Designing a nanobody against Cyclobacterium PqqD

The target was coenzyme PQQ synthesis protein D (PqqD) from Cyclobacterium: MSSKQISRSDSYVFNEIEGDIVMMDVSNGSYATLNETGKSIWLLLENPKTISEITEALLAEYEVSKEQCEKTVNEFLKKMAEANAIVIK

The starting design was a 119-residue nanobody: QVQLVESGGGLVQAGGSLRLSCAASGSISGIYTMGWYRQAPGKQRELVAAISSGGSIDYADSVKGRFTISRDNAKNTVYLQMNSLKPGDTAVYYCNLELLSPHYSIGYWGQGTQVTVSS

Backbone model:
Amino acid sequence: MSSKQISRSDSYVFNEIEGDIVMMDVSNGSYATLNETGKSIWLLLENPKTISEITEALLAEYEVSKEQCEKTVNEFLKKMAEANAIVIK
Amino acid sequence: QVQLVESGGGLVQAGGSLRLSCAASGSISGIYTMGWYRQAPGKQRELVAAISSGGSIDYADSVKGRFTISRDNAKNTVYLQMNSLKPGDTAVYYCNLELLSPHYSIGYWGQGTQVTVSS
């Protein structure tokens, strides 16, 4: 996981509405709303990144321990992968 | 990956009853809501009933007293008991599950089950 590249899936369209990212899977209508940290991670994935790169960027933005940041990032990425919103290579 | 499978729809006469089931498969943990929305032709999809992982229940005003939502936690299944059905209840009923986190929410829809109430 930590050395793999993470990128946005082509199956979702998204837009920013009222400060949140609102996303919908064009194939089945599943959806997501991302705020705060979730939005930050999604925006970082405009270009593919590793978990380490995502974590480093978030630690520069938020006052949180490295351990908690890694836990939050890993949990978020697992859920987004389960929803087919990201691709892990 | 979460999949939702609805069942129990069909054709019923006004005043009758139906029981819908929605089974959720996949990894479900944490804070979530499950429930039912419906959509009649030419109308917007509307909430019917929802139940949270903590047990809080919400009903649309139009169904209060006639519909009852319940949950079987062991099976990750929610049920909608629909009594005293009216022709205005005719719609496709969609199961919904929304996973909630401080940082995001992720929602899933079933494919829908048709409920038709004849007069």
């Amino acid at each position: 996981m930590s050395s793999k590249q993470i990128s946005r899936s082509d199956s979702y369209v998204f837009n920013e509405i009222e400060g949140d990212i609102v996303m919908m899977d064009v194939s089945n209508g599943s959806y997501a709303t991302l705020n705060e940290t979730g939005k930050s991670i999604w925006l970082l994935l405009e270009n593919p990144k590793t978990i380490s790169e995502i974590t480093e960027a978030l630690l520069a933005e938020y006052e949180v321990s490295k351990e908690q940041c890694e836990k939050t990032v890993n949990e978020f990425l697992k859920k987004m992968a389960e929803a087919n919103a990201i691709v892990i290579k | 990956q979460v999949q939702l499978v609805e069942s129990g729809g069909g054709l019923v006469q006004a005043g009758g009853s139906l029981r819908l089931s929605c089974a959720a498969s996949g990894s479900i943990s944490g804070i979530y809501t499950m429930g039912w929305y419906r959509q009649a032709p030419g109308k917007q999809r509307e909430l019917v009933a929802a139940i949270s992982s903590g047990g809080s229940i919400d009903y649309a005003d139009s169904v209060k007293g006639r519909f009852t939502i319940s949950r079987d936690n062991a099976k990750n299944t929610v049920y909608l008991q629909m009594n005293s059905l009216k022709p205005g209840d005719t719609a496709v009923y969609y199961c919904n599950l929304e996973l909630l986190s401080p940082h995001y929410s992720i929602g899933y829809w079933g494919q829908g089950t048709q409920v038709t109430v004849s007069s």

Numbering runs sequentially along each chain and follows no antibody scheme. All structures and effects on binding were computed, and none was tested experimentally.

The starting design bound mainly through CDR3, its third antigen-binding loop, which ran alongside a target strand. Binder His103, Ser105 and Gly107 paired through backbone hydrogen bonds with target Asn35, Thr33 and Tyr31, respectively, and His103 also rested against target Thr37. Between these rungs, binder Tyr104 lay against target Leu34, Phe76 and Lys79, and binder Ile106 against target Lys79 and Met80. Target Tyr31 also hydrogen-bonded to binder Asn96 and touched framework Trp109, while binder Gln1 hydrogen-bonded to target Asn84.

Each swap was made in the binder, on the current lead, which at first was the starting design.

1. Together, p.His103Asn and p.Gly107Met weakened predicted affinity. Both positions had paired with the target backbone, and the new design could not be placed reliably on the target. Because the swaps came together, neither could be blamed alone.

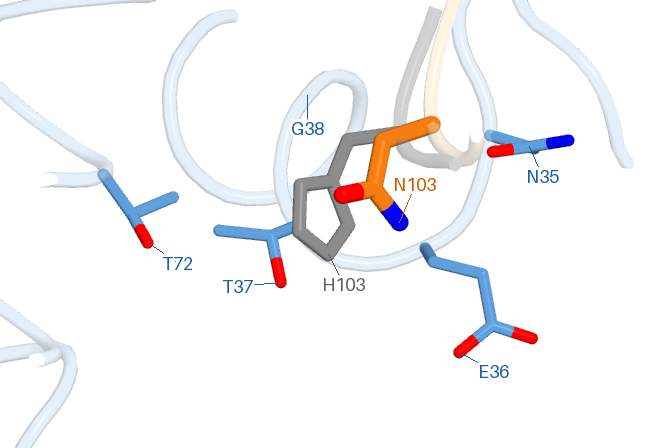
The p.His103Asn swap, with the old side chain gray, the new one orange, and target residues including Asn35 and Thr37 blue. In every panel, a dashed line is a polar contact in that particular model; the discussion ignores those that don't recur across predictions.

2. In silico, the affinity of the p.Ser105His design declined relative to the current lead. Serine had paired with the backbone of target Thr33, whereas histidine gave no dependable pose. Its ring may have fitted poorly beside the paired strands.

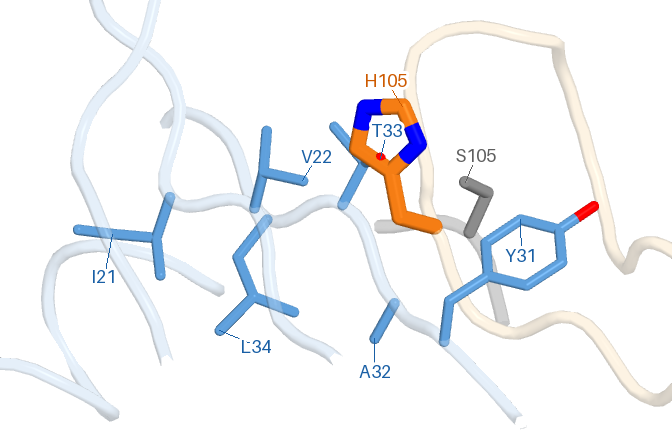
The p.Ser105His design laid onto the earlier pose, near target Ile21, Val22 and Tyr31 through Leu34.

3. Benchmarked against the current lead, p.Asn96Ile ranked lower for predicted binding. Asparagine had hydrogen-bonded to target Tyr31, which an isoleucine side chain cannot do. Losing that polar partner was a plausible cause, although the new pose was too uncertain to confirm it.

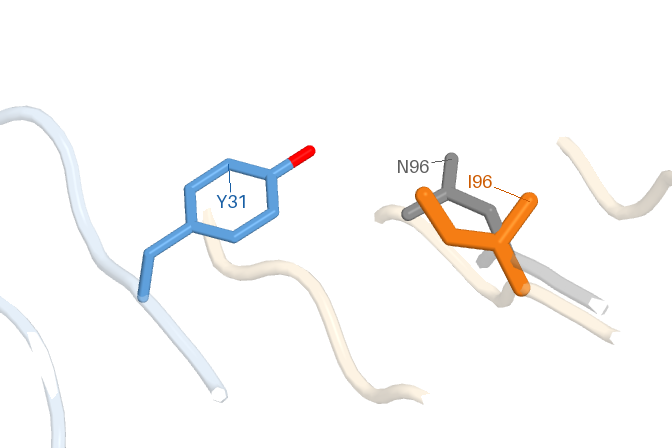
The p.Asn96Ile swap beside target Tyr31.

4. Applied to this binder, p.His103Gly yielded a far tighter predicted binder, which became the current lead. Glycine kept the backbone bond to target Asn35 and gave up histidine's contact with target Thr37, so the contacts alone did not explain the gain. Glycine can adopt backbone angles that strain other residues, and perhaps it let the loop settle more comfortably.

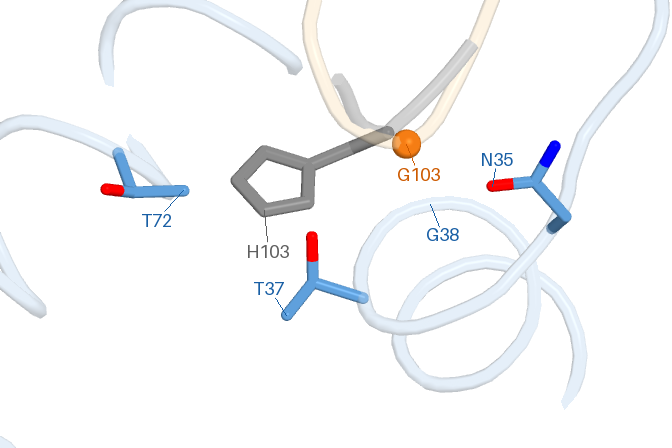
The p.His103Gly swap with target Asn35, Thr37, Gly38 and Thr72.

5. Per the model, binding after p.Gly107Asp moved sharply downward from the current lead. Glycine had paired with the backbone of target Tyr31, and with aspartate no convincing complex emerged. The added side chain may have crowded this rung or put a charge where water could not easily reach it.

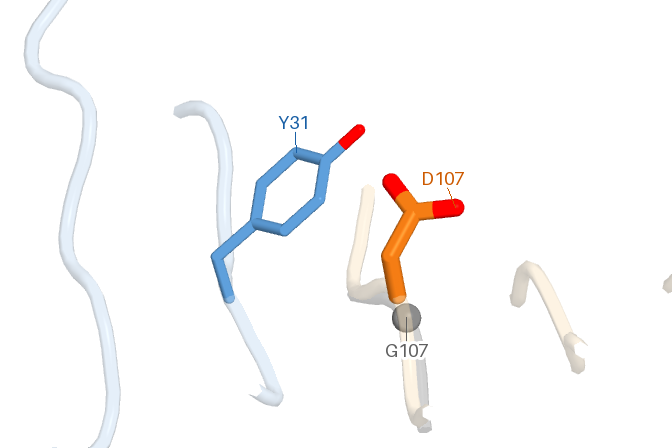
The p.Gly107Asp swap beside target Tyr31.

6. The predicted effect of p.Ser105Ile on binding was about neutral, and the current lead kept serine. The backbone bond to target Thr33 survived, consistent with isoleucine's liking for strands. Elsewhere, binder Glu98 gained contact with target Tyr31, while binder Tyr104 lost contact with target Leu34.

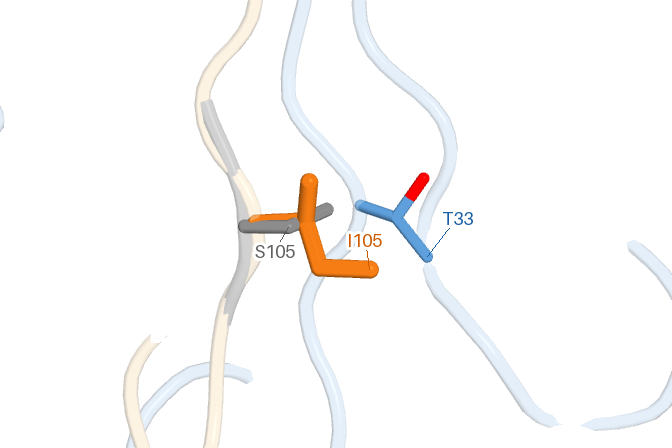
The p.Ser105Ile swap beside target Thr33.

7. The pair p.Tyr104Leu and p.Ile106Phe greatly weakened predicted affinity. The original side chains had together covered target Leu34, Phe76, Lys79 and Met80, and their replacements left the pose unresolved. Both new residues were hydrophobic, suggesting that this patch needed a particular shape as well, though their separate effects were unknown.

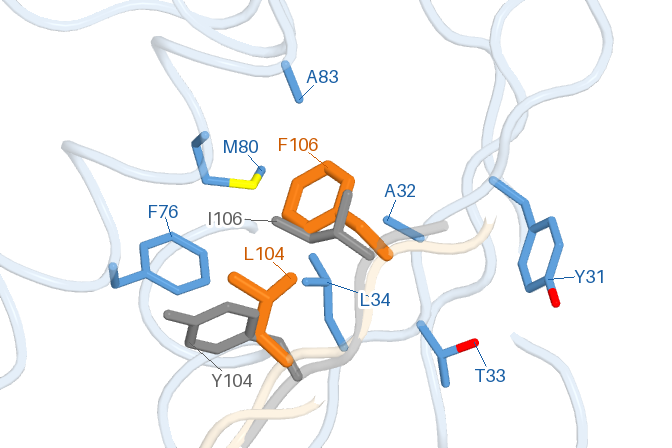
The p.Tyr104Leu and p.Ile106Phe swaps, with target residues including Leu34, Phe76, Met80 and Ala83.

8. Computed affinity for the p.Pro102Leu design declined relative to the current lead. Proline had only grazed target Thr37, and leucine made no lasting contact. So little contact was at stake that the cause may have lain within the loop, whose shape proline's ring could have helped to hold.

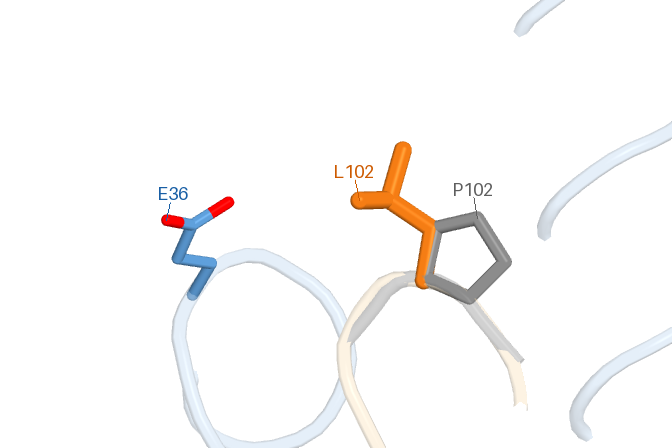
The p.Pro102Leu swap near target Glu36.

9. Set against the current lead, the CDR1 swap p.Ser29Tyr ranked lower for predicted binding. Tyrosine leaned on target Lys79, which serine had hardly reached. Binder Glu98 and Tyr104 also gained contacts with target Tyr31 and Met80, respectively, but binder Tyr108 lost its contact with target Ala83. The larger residue may have shifted the fit enough to outweigh the added packing.

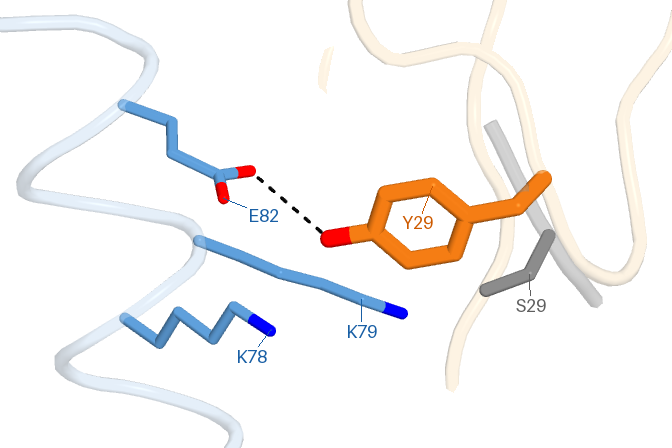
The p.Ser29Tyr swap with target Lys78, Lys79 and Glu82.

10. Introducing p.Ile106Tyr yielded a far looser predicted binder. Isoleucine had nestled against target Lys79 and Met80, and tyrosine gave no trustworthy placement. Read alongside the phenylalanine in design 7, this suggested that the site had too little room for an aromatic ring.

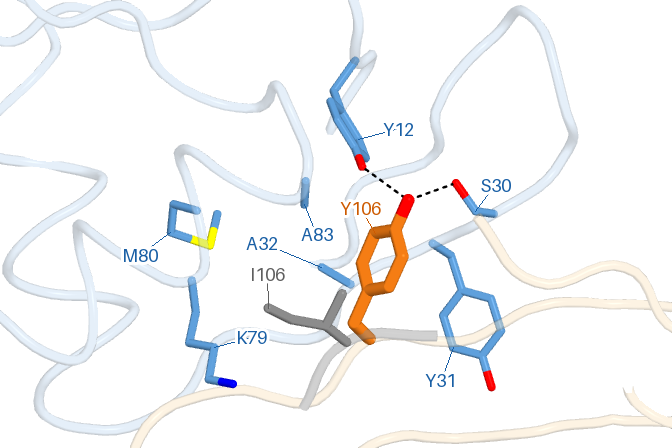
The p.Ile106Tyr swap, with target residues including Ala32, Lys79, Met80 and Ala83.

11. In the model, binding after p.Tyr104Asn fell far below that of the current lead. Tyrosine had spanned target Leu34, Phe76 and Lys79, whereas the asparagine design found no clear pose. A short polar side chain probably could not replace the ring's broad packing surface.

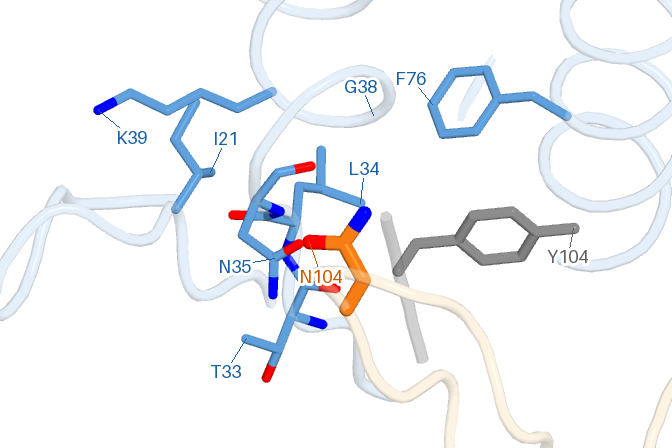
The p.Tyr104Asn design laid onto the earlier pose, with target residues including Leu34, Gly38 and Phe76.

12. The computed effect of p.Gly107Lys on binding was strongly negative. Where glycine had paired with target Tyr31, lysine left the complex uncertain. Both charges had now fared badly here, which pointed toward a need for glycine's small size or backbone freedom.

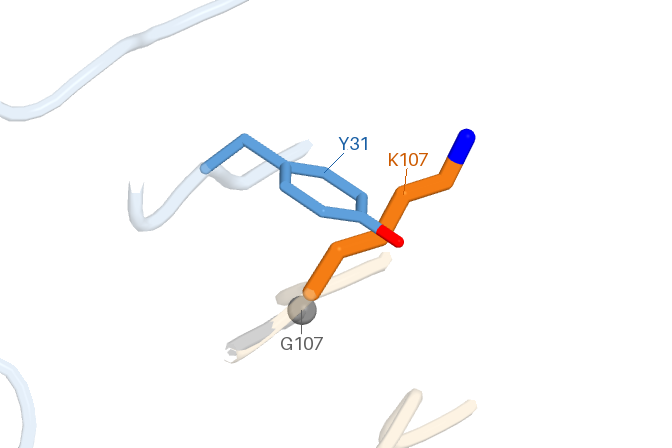
The p.Gly107Lys design laid onto the earlier pose, beside target Tyr31.

13. Combining p.Gly103His with p.Gly107Phe greatly weakened predicted affinity. The glycines had bonded to the backbones of target Asn35 and Tyr31, and no reliable pose remained without them. This design undid a helpful swap and also put bulk at a sensitive position, so either change could have contributed.

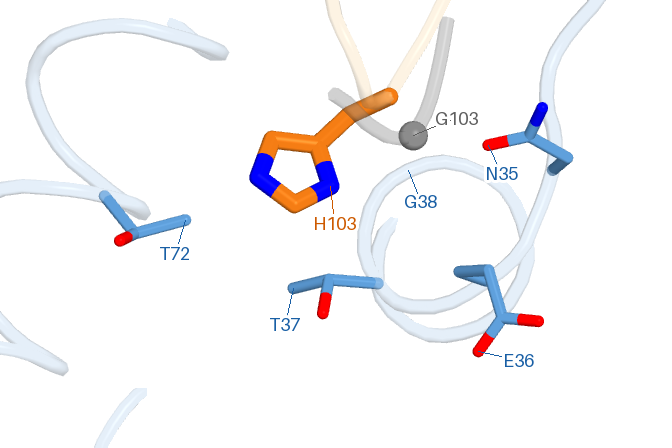
The p.Gly103His swap with target Asn35 through Gly38 and Thr72.

14. In silico, affinity with p.Leu99Tyr and p.Ser105Ile improved over the current lead, and both swaps were carried forward. Leu99 had made no consistent contact, but Tyr99 lay against target Lys79, while Ile105 kept the backbone bond to target Thr33. Binder Ser29 gained a backbone hydrogen bond with target Lys79, and binder Trp109 paired with the backbone of target Gly29, although binder Tyr104 lost target Leu34. Since p.Ser105Ile alone had been neutral, tyrosine probably drove the gain, perhaps by laying its ring along lysine's hydrocarbon stem.

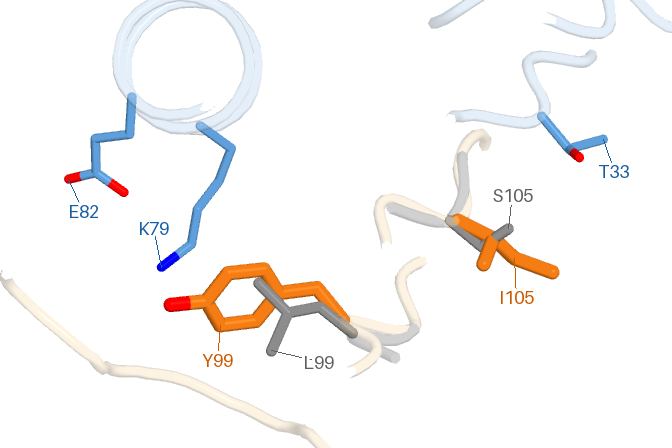
The p.Leu99Tyr and p.Ser105Ile swaps with target Thr33, Lys79 and Glu82.

15. Compared with the current lead, p.Ile105Val ranked about equally for predicted binding, so isoleucine stayed. Valine preserved the backbone bond to target Thr33. Both residues branch close to the backbone and suit strands, and isoleucine's extra carbon apparently added little.

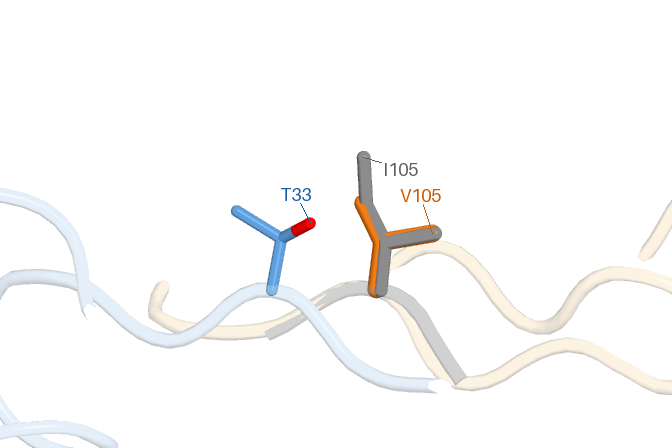
The p.Ile105Val swap beside target Thr33.

16. Applied to the current lead, p.Tyr99Ser yielded a looser predicted binder. Serine hydrogen-bonded to target Lys79 in place of tyrosine's packing. Binder Tyr104 regained target Leu34, but binder Tyr108 lost contact with target Ser30, and binder Trp109 lost its backbone bond to target Gly29. The ring thus seemed more useful than a small polar partner, possibly because it also steadied the end of CDR3.

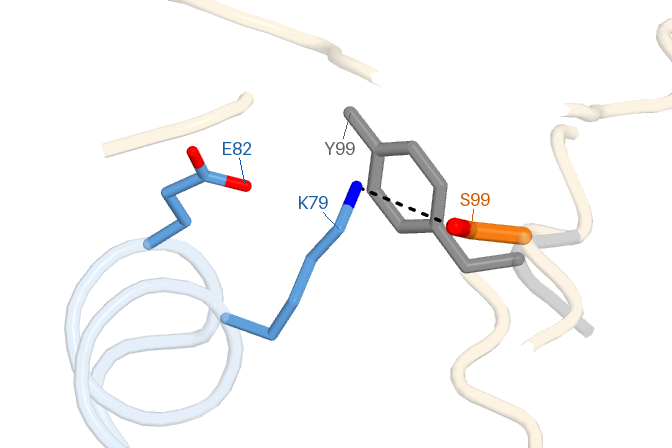
The p.Tyr99Ser swap with target Lys79 and Glu82.

17. Per the model, binding after p.Leu97Trp moved upward, and this design became the current lead. Leucine had made no stable contact, and tryptophan only brushed target Tyr31. Farther away, binder Gln1 gained packing against target Asn84, and binder Val2 gained both packing and backbone pairing with target Glu82, while binder Ser29 lost its backbone bond with target Lys79. The benefit was probably indirect, with tryptophan adjusting how the nanobody sat.

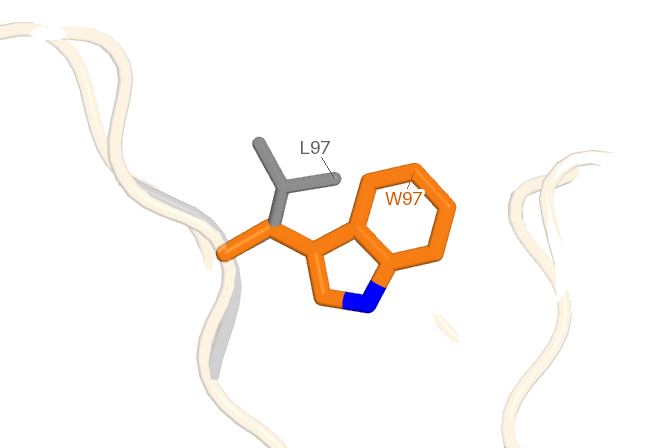
The p.Leu97Trp swap, with no target residue close enough to be drawn.

18. The predicted effect of p.Gly30Phe on binding was strongly negative. This CDR1 glycine had made only glancing contact with target Lys79, and the phenylalanine design could not be positioned with confidence. A large ring may have crowded the target helix or distorted the binder's loop.

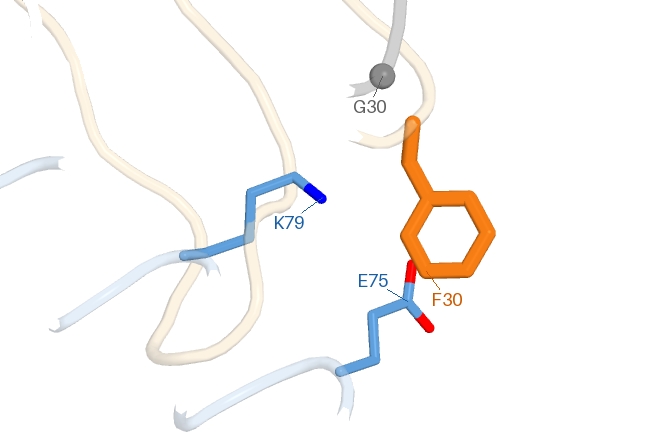
The p.Gly30Phe design laid onto the earlier pose, near target Glu75 and Lys79.

The best design overall was design 17, carrying p.Leu97Trp, p.Leu99Tyr, p.His103Gly and p.Ser105Ile. Its predicted binding was far better than that of the starting design, and its interface was modeled with confidence.

Its sequence was: QVQLVESGGGLVQAGGSLRLSCAASGSISGIYTMGWYRQAPGKQRELVAAISSGGSIDYADSVKGRFTISRDNAKNTVYLQMNSLKPGDTAVYYCNWEYLSPGYIIGYWGQGTQVTVSS

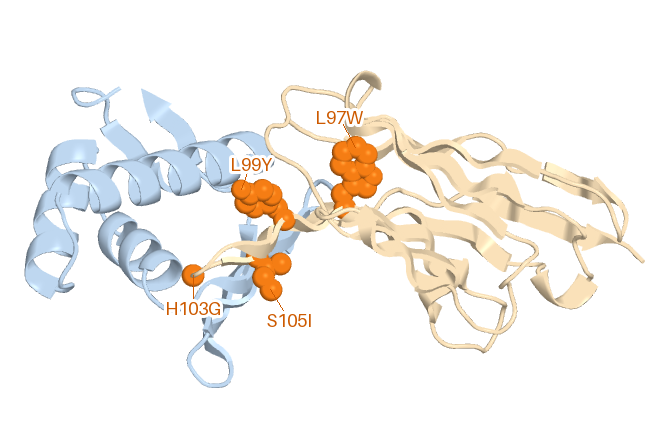
The whole final complex, with the target pale blue, the binder pale orange, and side chains that differ from the start as orange spheres.

Taken together, the predictions favored a binder that paired its backbone with the target's strand and flanking loops, joining binder positions 103, 105, 107 and 109 to target Asn35, Thr33, Tyr31 and Gly29. Glycine was preferred at 103 and 107, while 105 accepted serine, isoleucine or valine. Against the target helix bearing Phe76, Lys79 and Met80, they favored tyrosine rings at binder positions 99 and 104 and a branched aliphatic isoleucine at 106. They also favored binder Asn96 as a polar partner for target Tyr31, and tryptophan at binder position 97, apparently as indirect support.

The binder changes to avoid, by these predictions, were a charged side chain at 107, a ring at 105 or 106, small polar residues at 99 or 104, aliphatic replacements for Asn96 or Pro102, and bulky aromatics at CDR1 positions 29 and 30.